Designing a binder for a Rhododendron PB1 domain-containing protein

The target is a PB1 domain-containing protein from Rhododendron griersonianum.

Target sequence: MSTTPRKLMCFCYSGGERMANADGSLGKYMGGVSEATVIEDGISFEELVVKICSRMDMSPDGKSLFYSTSKDKSKHLHMRDVDGVSMMFYLNEDEVDIFVEEETLANTPKECNISSSDTILKRLLF

Starting minibinder sequence: SKKKLSAREQLRKLNPEAVERLEKIYRNLIELKEEYKELKKEGGFEEYRKEIKKRMFKNLEEILEIFDKYKVSREQRSEFVELARKIRNL

The predicted pose of the binder on its target:
Amino acid sequence: MSTTPRKLMCFCYSGGERMANADGSLGKYMGGVSEATVIEDGISFEELVVKICSRMDMSPDGKSLFYSTSKDKSKHLHMRDVDGVSMMFYLNEDEVDIFVEEETLANTPKECNISSSDTILKRLLF
Amino acid sequence: SKKKLSAREQLRKLNPEAVERLEKIYRNLIELKEEYKELKKEGGFEEYRKEIKKRMFKNLEEILEIFDKYKVSREQRSEFVELARKIRNL
């Protein structure tokens, strides 16, 4: 590991949608607002949400963050906490797409903190 | 583009040394971009092109840090975001 914190160039998107490719995978982001900023490894999840939303001139309240991976830009992985931030840095080398979405679907019951860990791991790996 | 110069023009009012640094970074970025395109036309050189792209990204990071330091607004930096996206997709 480097003696200085790793940096990722963050391409941030909100208000649009990802278009499906011919094979059904998620593709290009169309419409909405986009921005770019630099984030350093060690940033907290709360700081990241504030930084991203500030860059996009939006409130951090009620927002969810998702990201892609360097190996598969079609991924749409939910980032919820410091472990999610760490995973994002682990899975991405130089740059990352971060998608900001409204939290409305997060009102679904989420008592699955232990229930289907295989499913969650499968999402992260693919 | 005129919008890249617009952000530079506003920064010039605030800090001429930052503009000088920004211009050097943009020139280096253009040179790297031209080298990448030429190698891509020839075909091969994938590891070398990958290294050039990493260097372009480091230049983009420096530009973003300058914009952050001098609080360049979203509207003023919008063409830079498009340039960064184009370089990413080379």

Every structure and outcome here is a model's prediction, and none has been checked by experiment.

1. Grafting A84→V onto the parent (the best design so far, initially the starting one) is predicted to loosen its grip. A84, in the binder's fourth helix, rests against target F11. The mutant cannot be placed reliably on the target, which suggests that a branched side chain needs more room than this site offers.

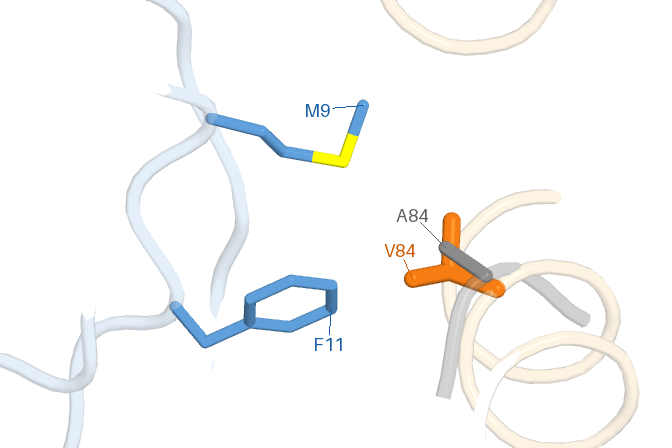
A84→V overlaid on the parent's pose near target M9 and F11, with the old side chain gray, the new one orange and target residues blue. Only one of the repeated predictions is pictured each time, with dashes for its possible hydrogen bonds; only those that persist from model to model count as bonds in the text.

2. With A84→N, the parent is expected to remain the better binder. Again the binding mode is uncertain. Asparagine is polar where valine is hydrophobic, but both are larger than alanine, so crowding against target F11 could explain both results.

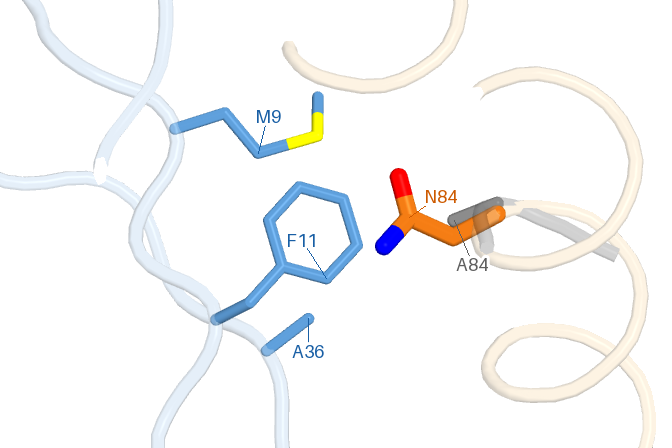
A84→N overlaid on the parent's pose near target M9, F11 and A36.

3. The E65→Y mutant's predicted interaction is about as strong as the parent's. E65, in the third helix, forms a salt bridge with target K7, whereas tyrosine finds no lasting partner. That bridge appears dispensable, and the parent is kept.

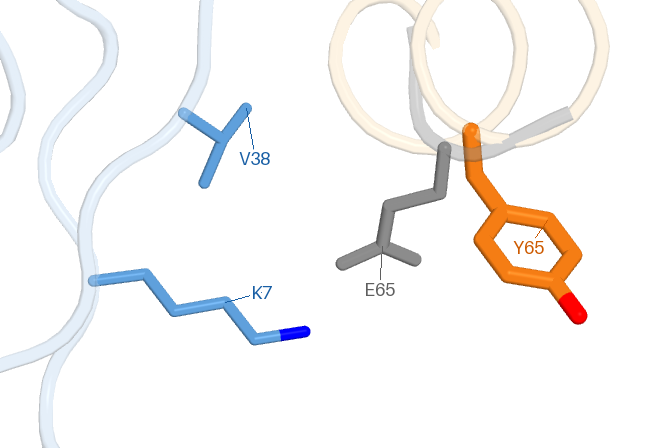
E65→Y beside target K7 and V38.

4. With L64→H, predicted affinity decreases. L64, in the third helix, lies against target strand residues M9, A36, T37 and V38. The mutant has no dependable docked position, probably because a polar ring suits this largely hydrophobic patch poorly.

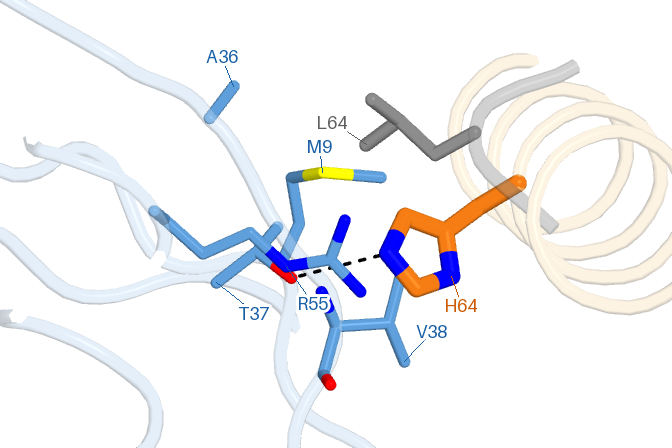
L64→H among target M9, A36, T37, V38 and R55.

5. Introducing R88→F improves the modelled grip. R88, in the fourth helix, touches target F11, hydrogen-bonds to Y13 and forms salt bridges with E95 and D97, but sits near the like charge of K73. Phenylalanine keeps only the packing against target E95. The binder shifts, bringing its K53 into a salt bridge with target D94 and its F57 against target K7. Relief of repulsion and the new seating may outweigh the lost bonds. This mutant becomes the parent.

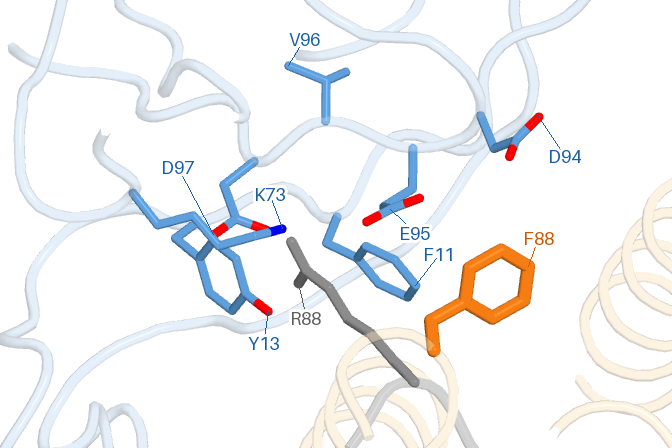
R88→F near target F11, Y13, K73, E95 and D97.

6. If V81→A is made, the mutant is expected to roughly match the parent. V81, in the fourth helix, covers target S34, E35 and A36, while alanine reaches only E35. Binder F88 gains contact with target M9, which may partly compensate. Valine stays.

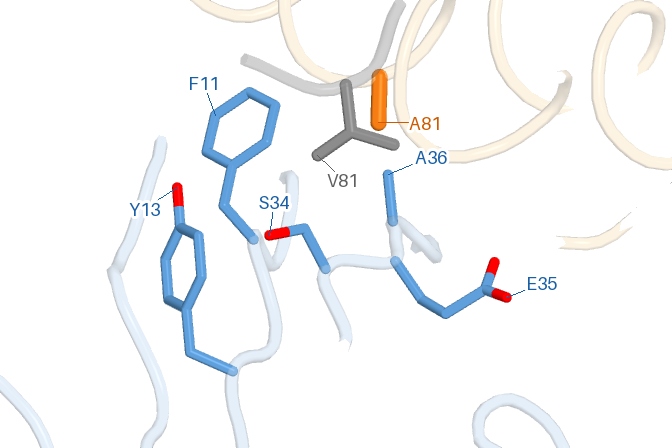
V81→A beside target S34, E35 and A36.

7. The L64→A mutant's modelled interaction is weaker than the parent's. Leucine now sits against target A36 and T37, whereas alanine only grazes A36 and R55. Taken with the histidine result, this suggests that position 64 needs both bulk and hydrophobic character.

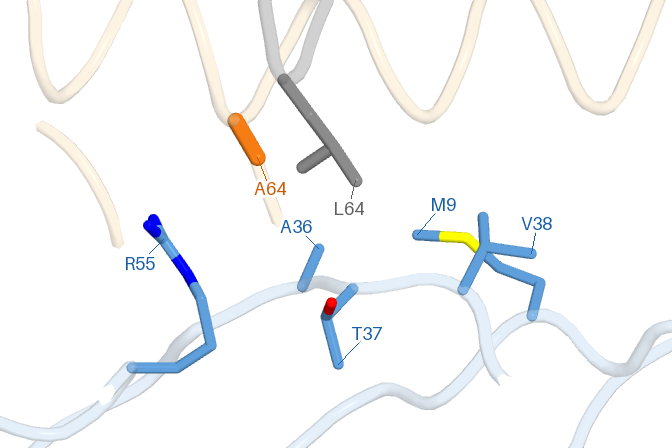
L64→A near target A36, T37 and R55.

8. With F57→E, predicted affinity falls sharply. F57, in the third helix, spreads across target K7, L8, M9 and V38, and the mutant has no well-defined place on the target. Glutamate could in principle pair with that lysine, but putting a charge on a mostly nonpolar surface probably costs much more.

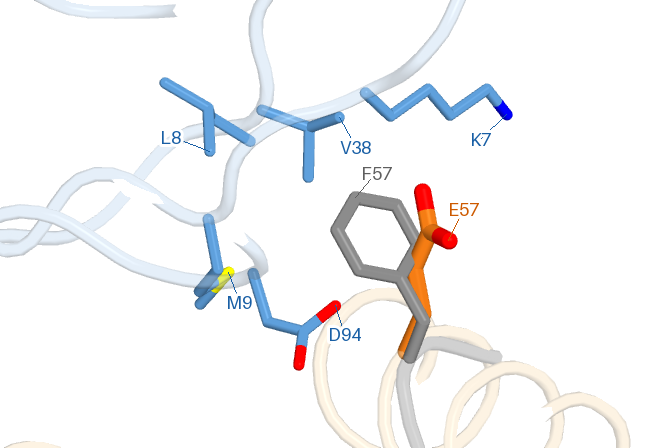
F57→E overlaid on the parent's pose near target K7, L8, M9 and V38.

9. Putting F57→W into the parent loosens its predicted grip. Tryptophan touches the same target residues as phenylalanine, and the binder even gains contacts with target F11 and D94. The contacts do not explain the loss, though the larger ring may fit less comfortably.

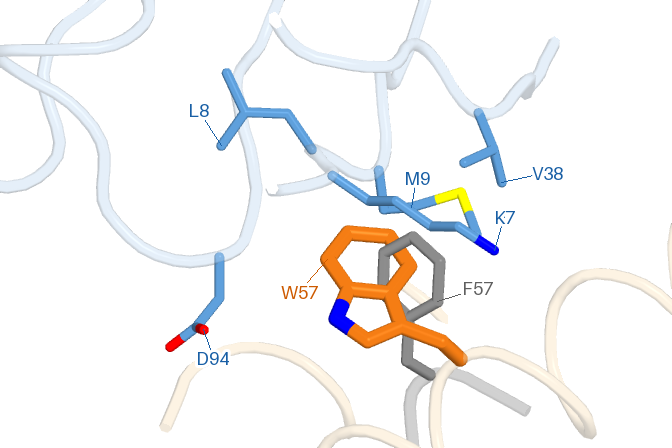
F57→W against target K7, L8, M9 and V38.

10. If R77→Q goes ahead, the parent is predicted to bind better. R77, in the fourth helix, lies along target E35 and forms a salt bridge with it, despite the nearby positive charge of target R55. Glutamine instead hydrogen-bonds to that arginine, apparently a poor trade for the ion pair.

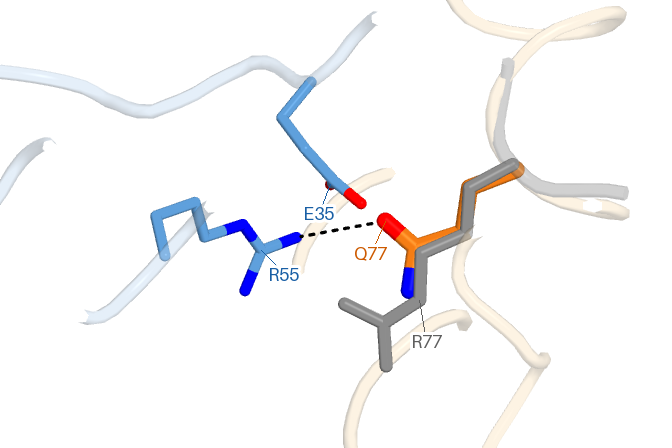
R77→Q with target E35 and R55.

11. The A84→K mutant's computed interaction is far weaker than the parent's. Alanine only brushes target F11 in this parent, yet lysine leaves the binder without a convincing pose. Hydrophobic, polar and charged replacements have all fared worse, pointing to limited space, with charge perhaps an added penalty.

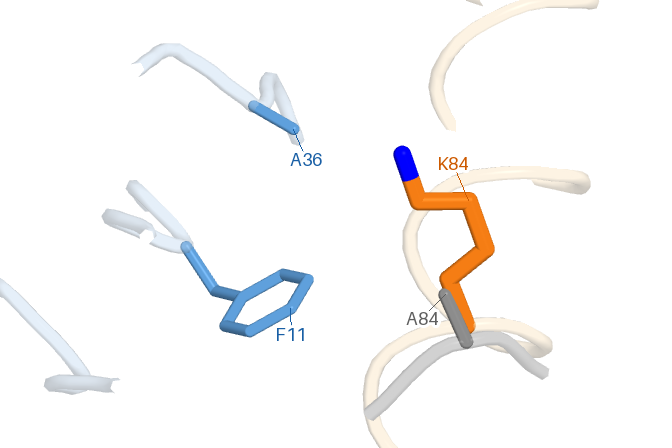
A84→K beside target F11 and A36.

12. With K53→E, expected affinity drops steeply. K53, in the third helix, forms salt bridges with E93 and D94 in an acidic target loop. No reliable complex emerges for the mutant, consistent with the charge reversal turning attraction into repulsion.

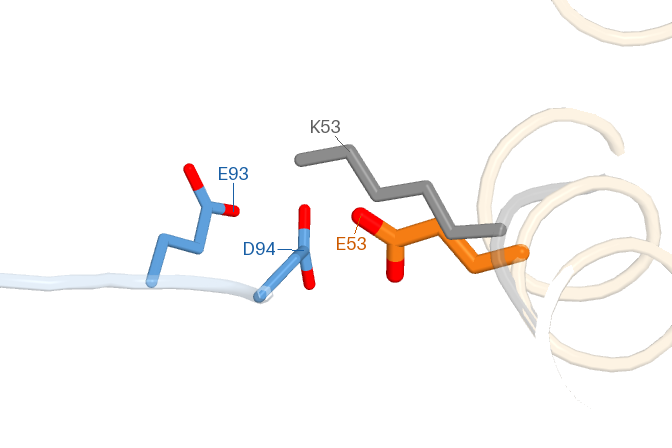
K53→E overlaid on the parent's pose near target E93 and D94.

13. Grafting L60→R onto the parent greatly loosens its modelled grip. L60, in the third helix, makes a hydrophobic contact with target M9. The mutant's placement is uncertain, probably because arginine brings a long, charged side chain to a nonpolar spot.

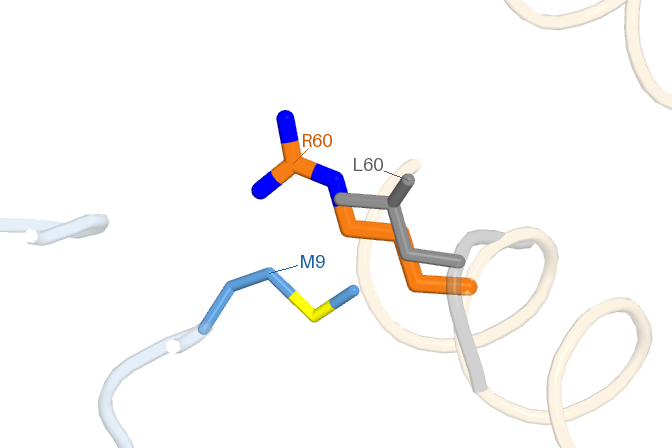
L60→R overlaid on the parent's pose near target M9.

14. With R77→A, the parent should remain the better binder, by prediction. Alanine makes no stable contact with the target, and the salt bridge between binder E82 and target R18 also disappears. Both glutamine and alanine remove the repulsion from target R55 yet do worse, so pairing with target E35 seems to matter more.

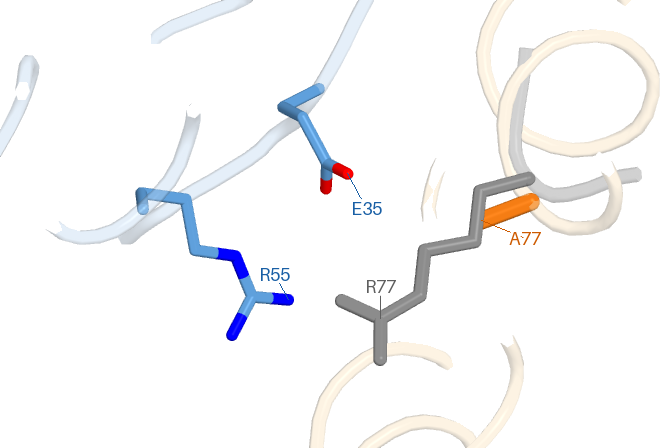
R77→A near target E35 and R55.

15. The D68→S mutant roughly keeps the parent's predicted binding strength. D68, in the third helix, forms a salt bridge with target R55, which serine does not replace. The bridge may be worth little, or a new hydrogen bond from binder Y36 to target E93 may offset its loss. The parent is retained.

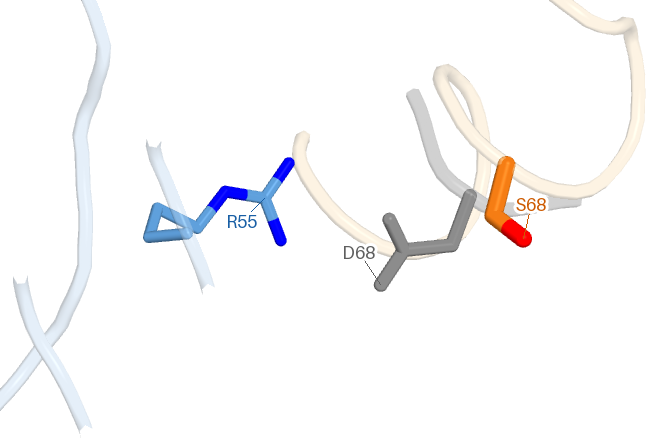
D68→S beside target R55.

16. With F57→L, computed affinity is about maintained. Leucine loses target L8 but still touches K7, M9 and V38. Alongside glutamate and tryptophan, this suggests that the site prefers a medium-sized hydrophobic side chain, which need not be aromatic. Phenylalanine stays.

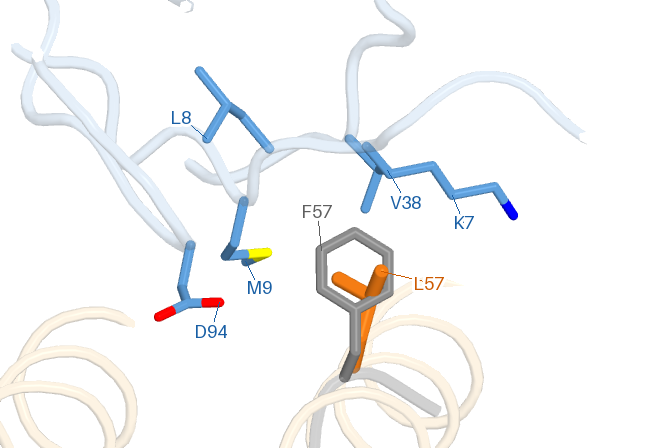
F57→L near target K7, L8, M9 and V38.

17. Adding F67→Y to the parent greatly improves its predicted grip. F67, in the third helix, only grazes target R55, and tyrosine has no persistent target contact, so direct interactions do not explain the gain. Elsewhere, binder V81 picks up target F11 and Y13, and binder F88 reaches target M9, while some other contacts are lost. The added hydroxyl may act indirectly by adjusting how the helices sit. This mutant becomes the parent.

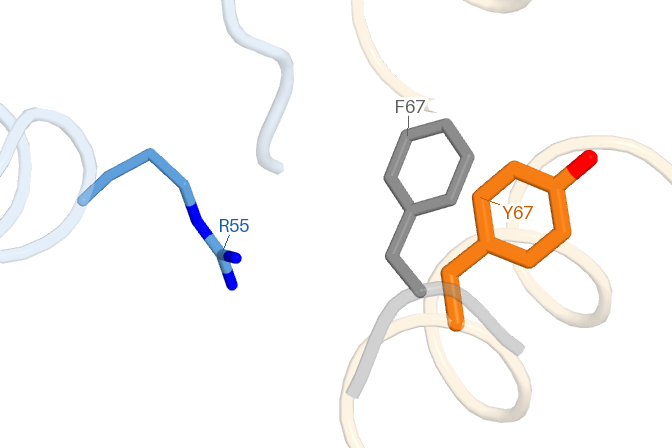
F67→Y near target R55.

18. If E61→D is made, the parent is expected to be much the better binder. E61, in the third helix, forms a salt bridge with target K7 and lies against V38. Aspartate loses the bridge and only skims target M9 and V38, while binder L64 loses target T37. The charge is unchanged, so the shorter reach is the likely cause.

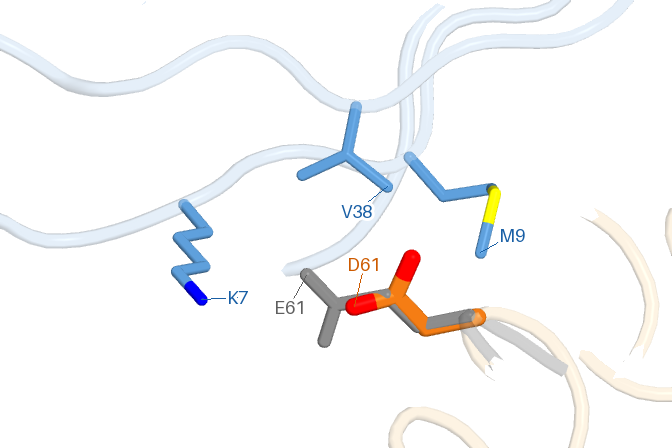
E61→D near target K7, M9 and V38.

19. The F88→L mutant's predicted interaction is stronger than the parent's. Phenylalanine now touches target M9, F11, D94 and E95, and leucine keeps M9 and E95. Binder N89 gains a hydrogen bond to target E95, and binder E82 gains one to the backbone of target Y29. The smaller side chain may let the fourth helix settle more favorably. The mutation is kept.

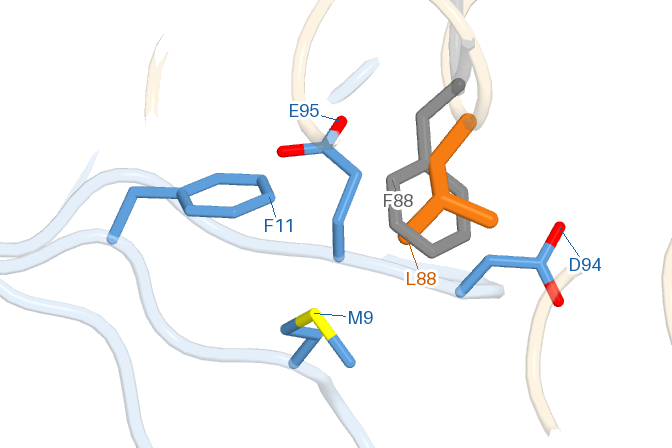
F88→L among target M9, F11, D94 and E95.

The best design overall carries F67→Y and R88→L, the latter reached by way of phenylalanine. It is predicted to bind far better than the starting design, and its interface is modelled with confidence.

Final sequence: SKKKLSAREQLRKLNPEAVERLEKIYRNLIELKEEYKELKKEGGFEEYRKEIKKRMFKNLEEILEIYDKYKVSREQRSEFVELARKILNL

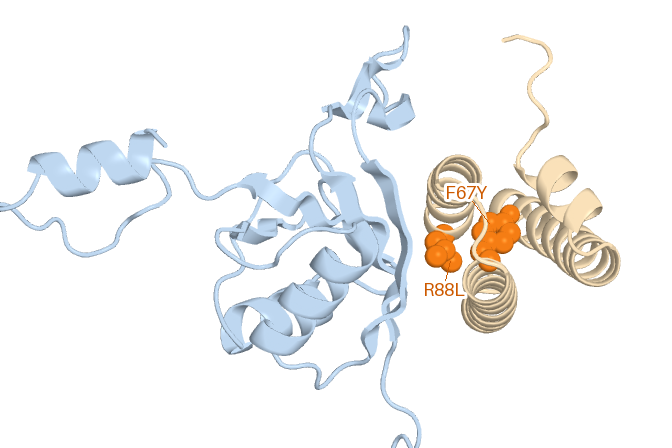
The final complex, with the target pale blue, the binder pale orange and the side chains that differ from the start as orange spheres.

The predictions favor a binder whose third and fourth helices cover the target's strands around M9, F11 and A36 with well-fitted hydrophobic side chains. In the binder, that means phenylalanine or leucine at 57, leucine at 60 and 64, and a small alanine at 84. At 88, phenylalanine improves on arginine, and leucine improves on phenylalanine in the later parent. Tyrosine is favored at 67, although its effect appears indirect.

Around this patch, the predictions favor charges that complement and reach their partners: binder K53 for target D94, binder E61 for target K7, and binder R77 for target E35. Binder positions 65, 68 and 81 tolerate the replacements tried. The changes to avoid are charged or polar side chains in the hydrophobic patch, extra bulk at 57 or 84, shortening at 61 or 64, charge reversal at 53 and loss of the positive charge at 77.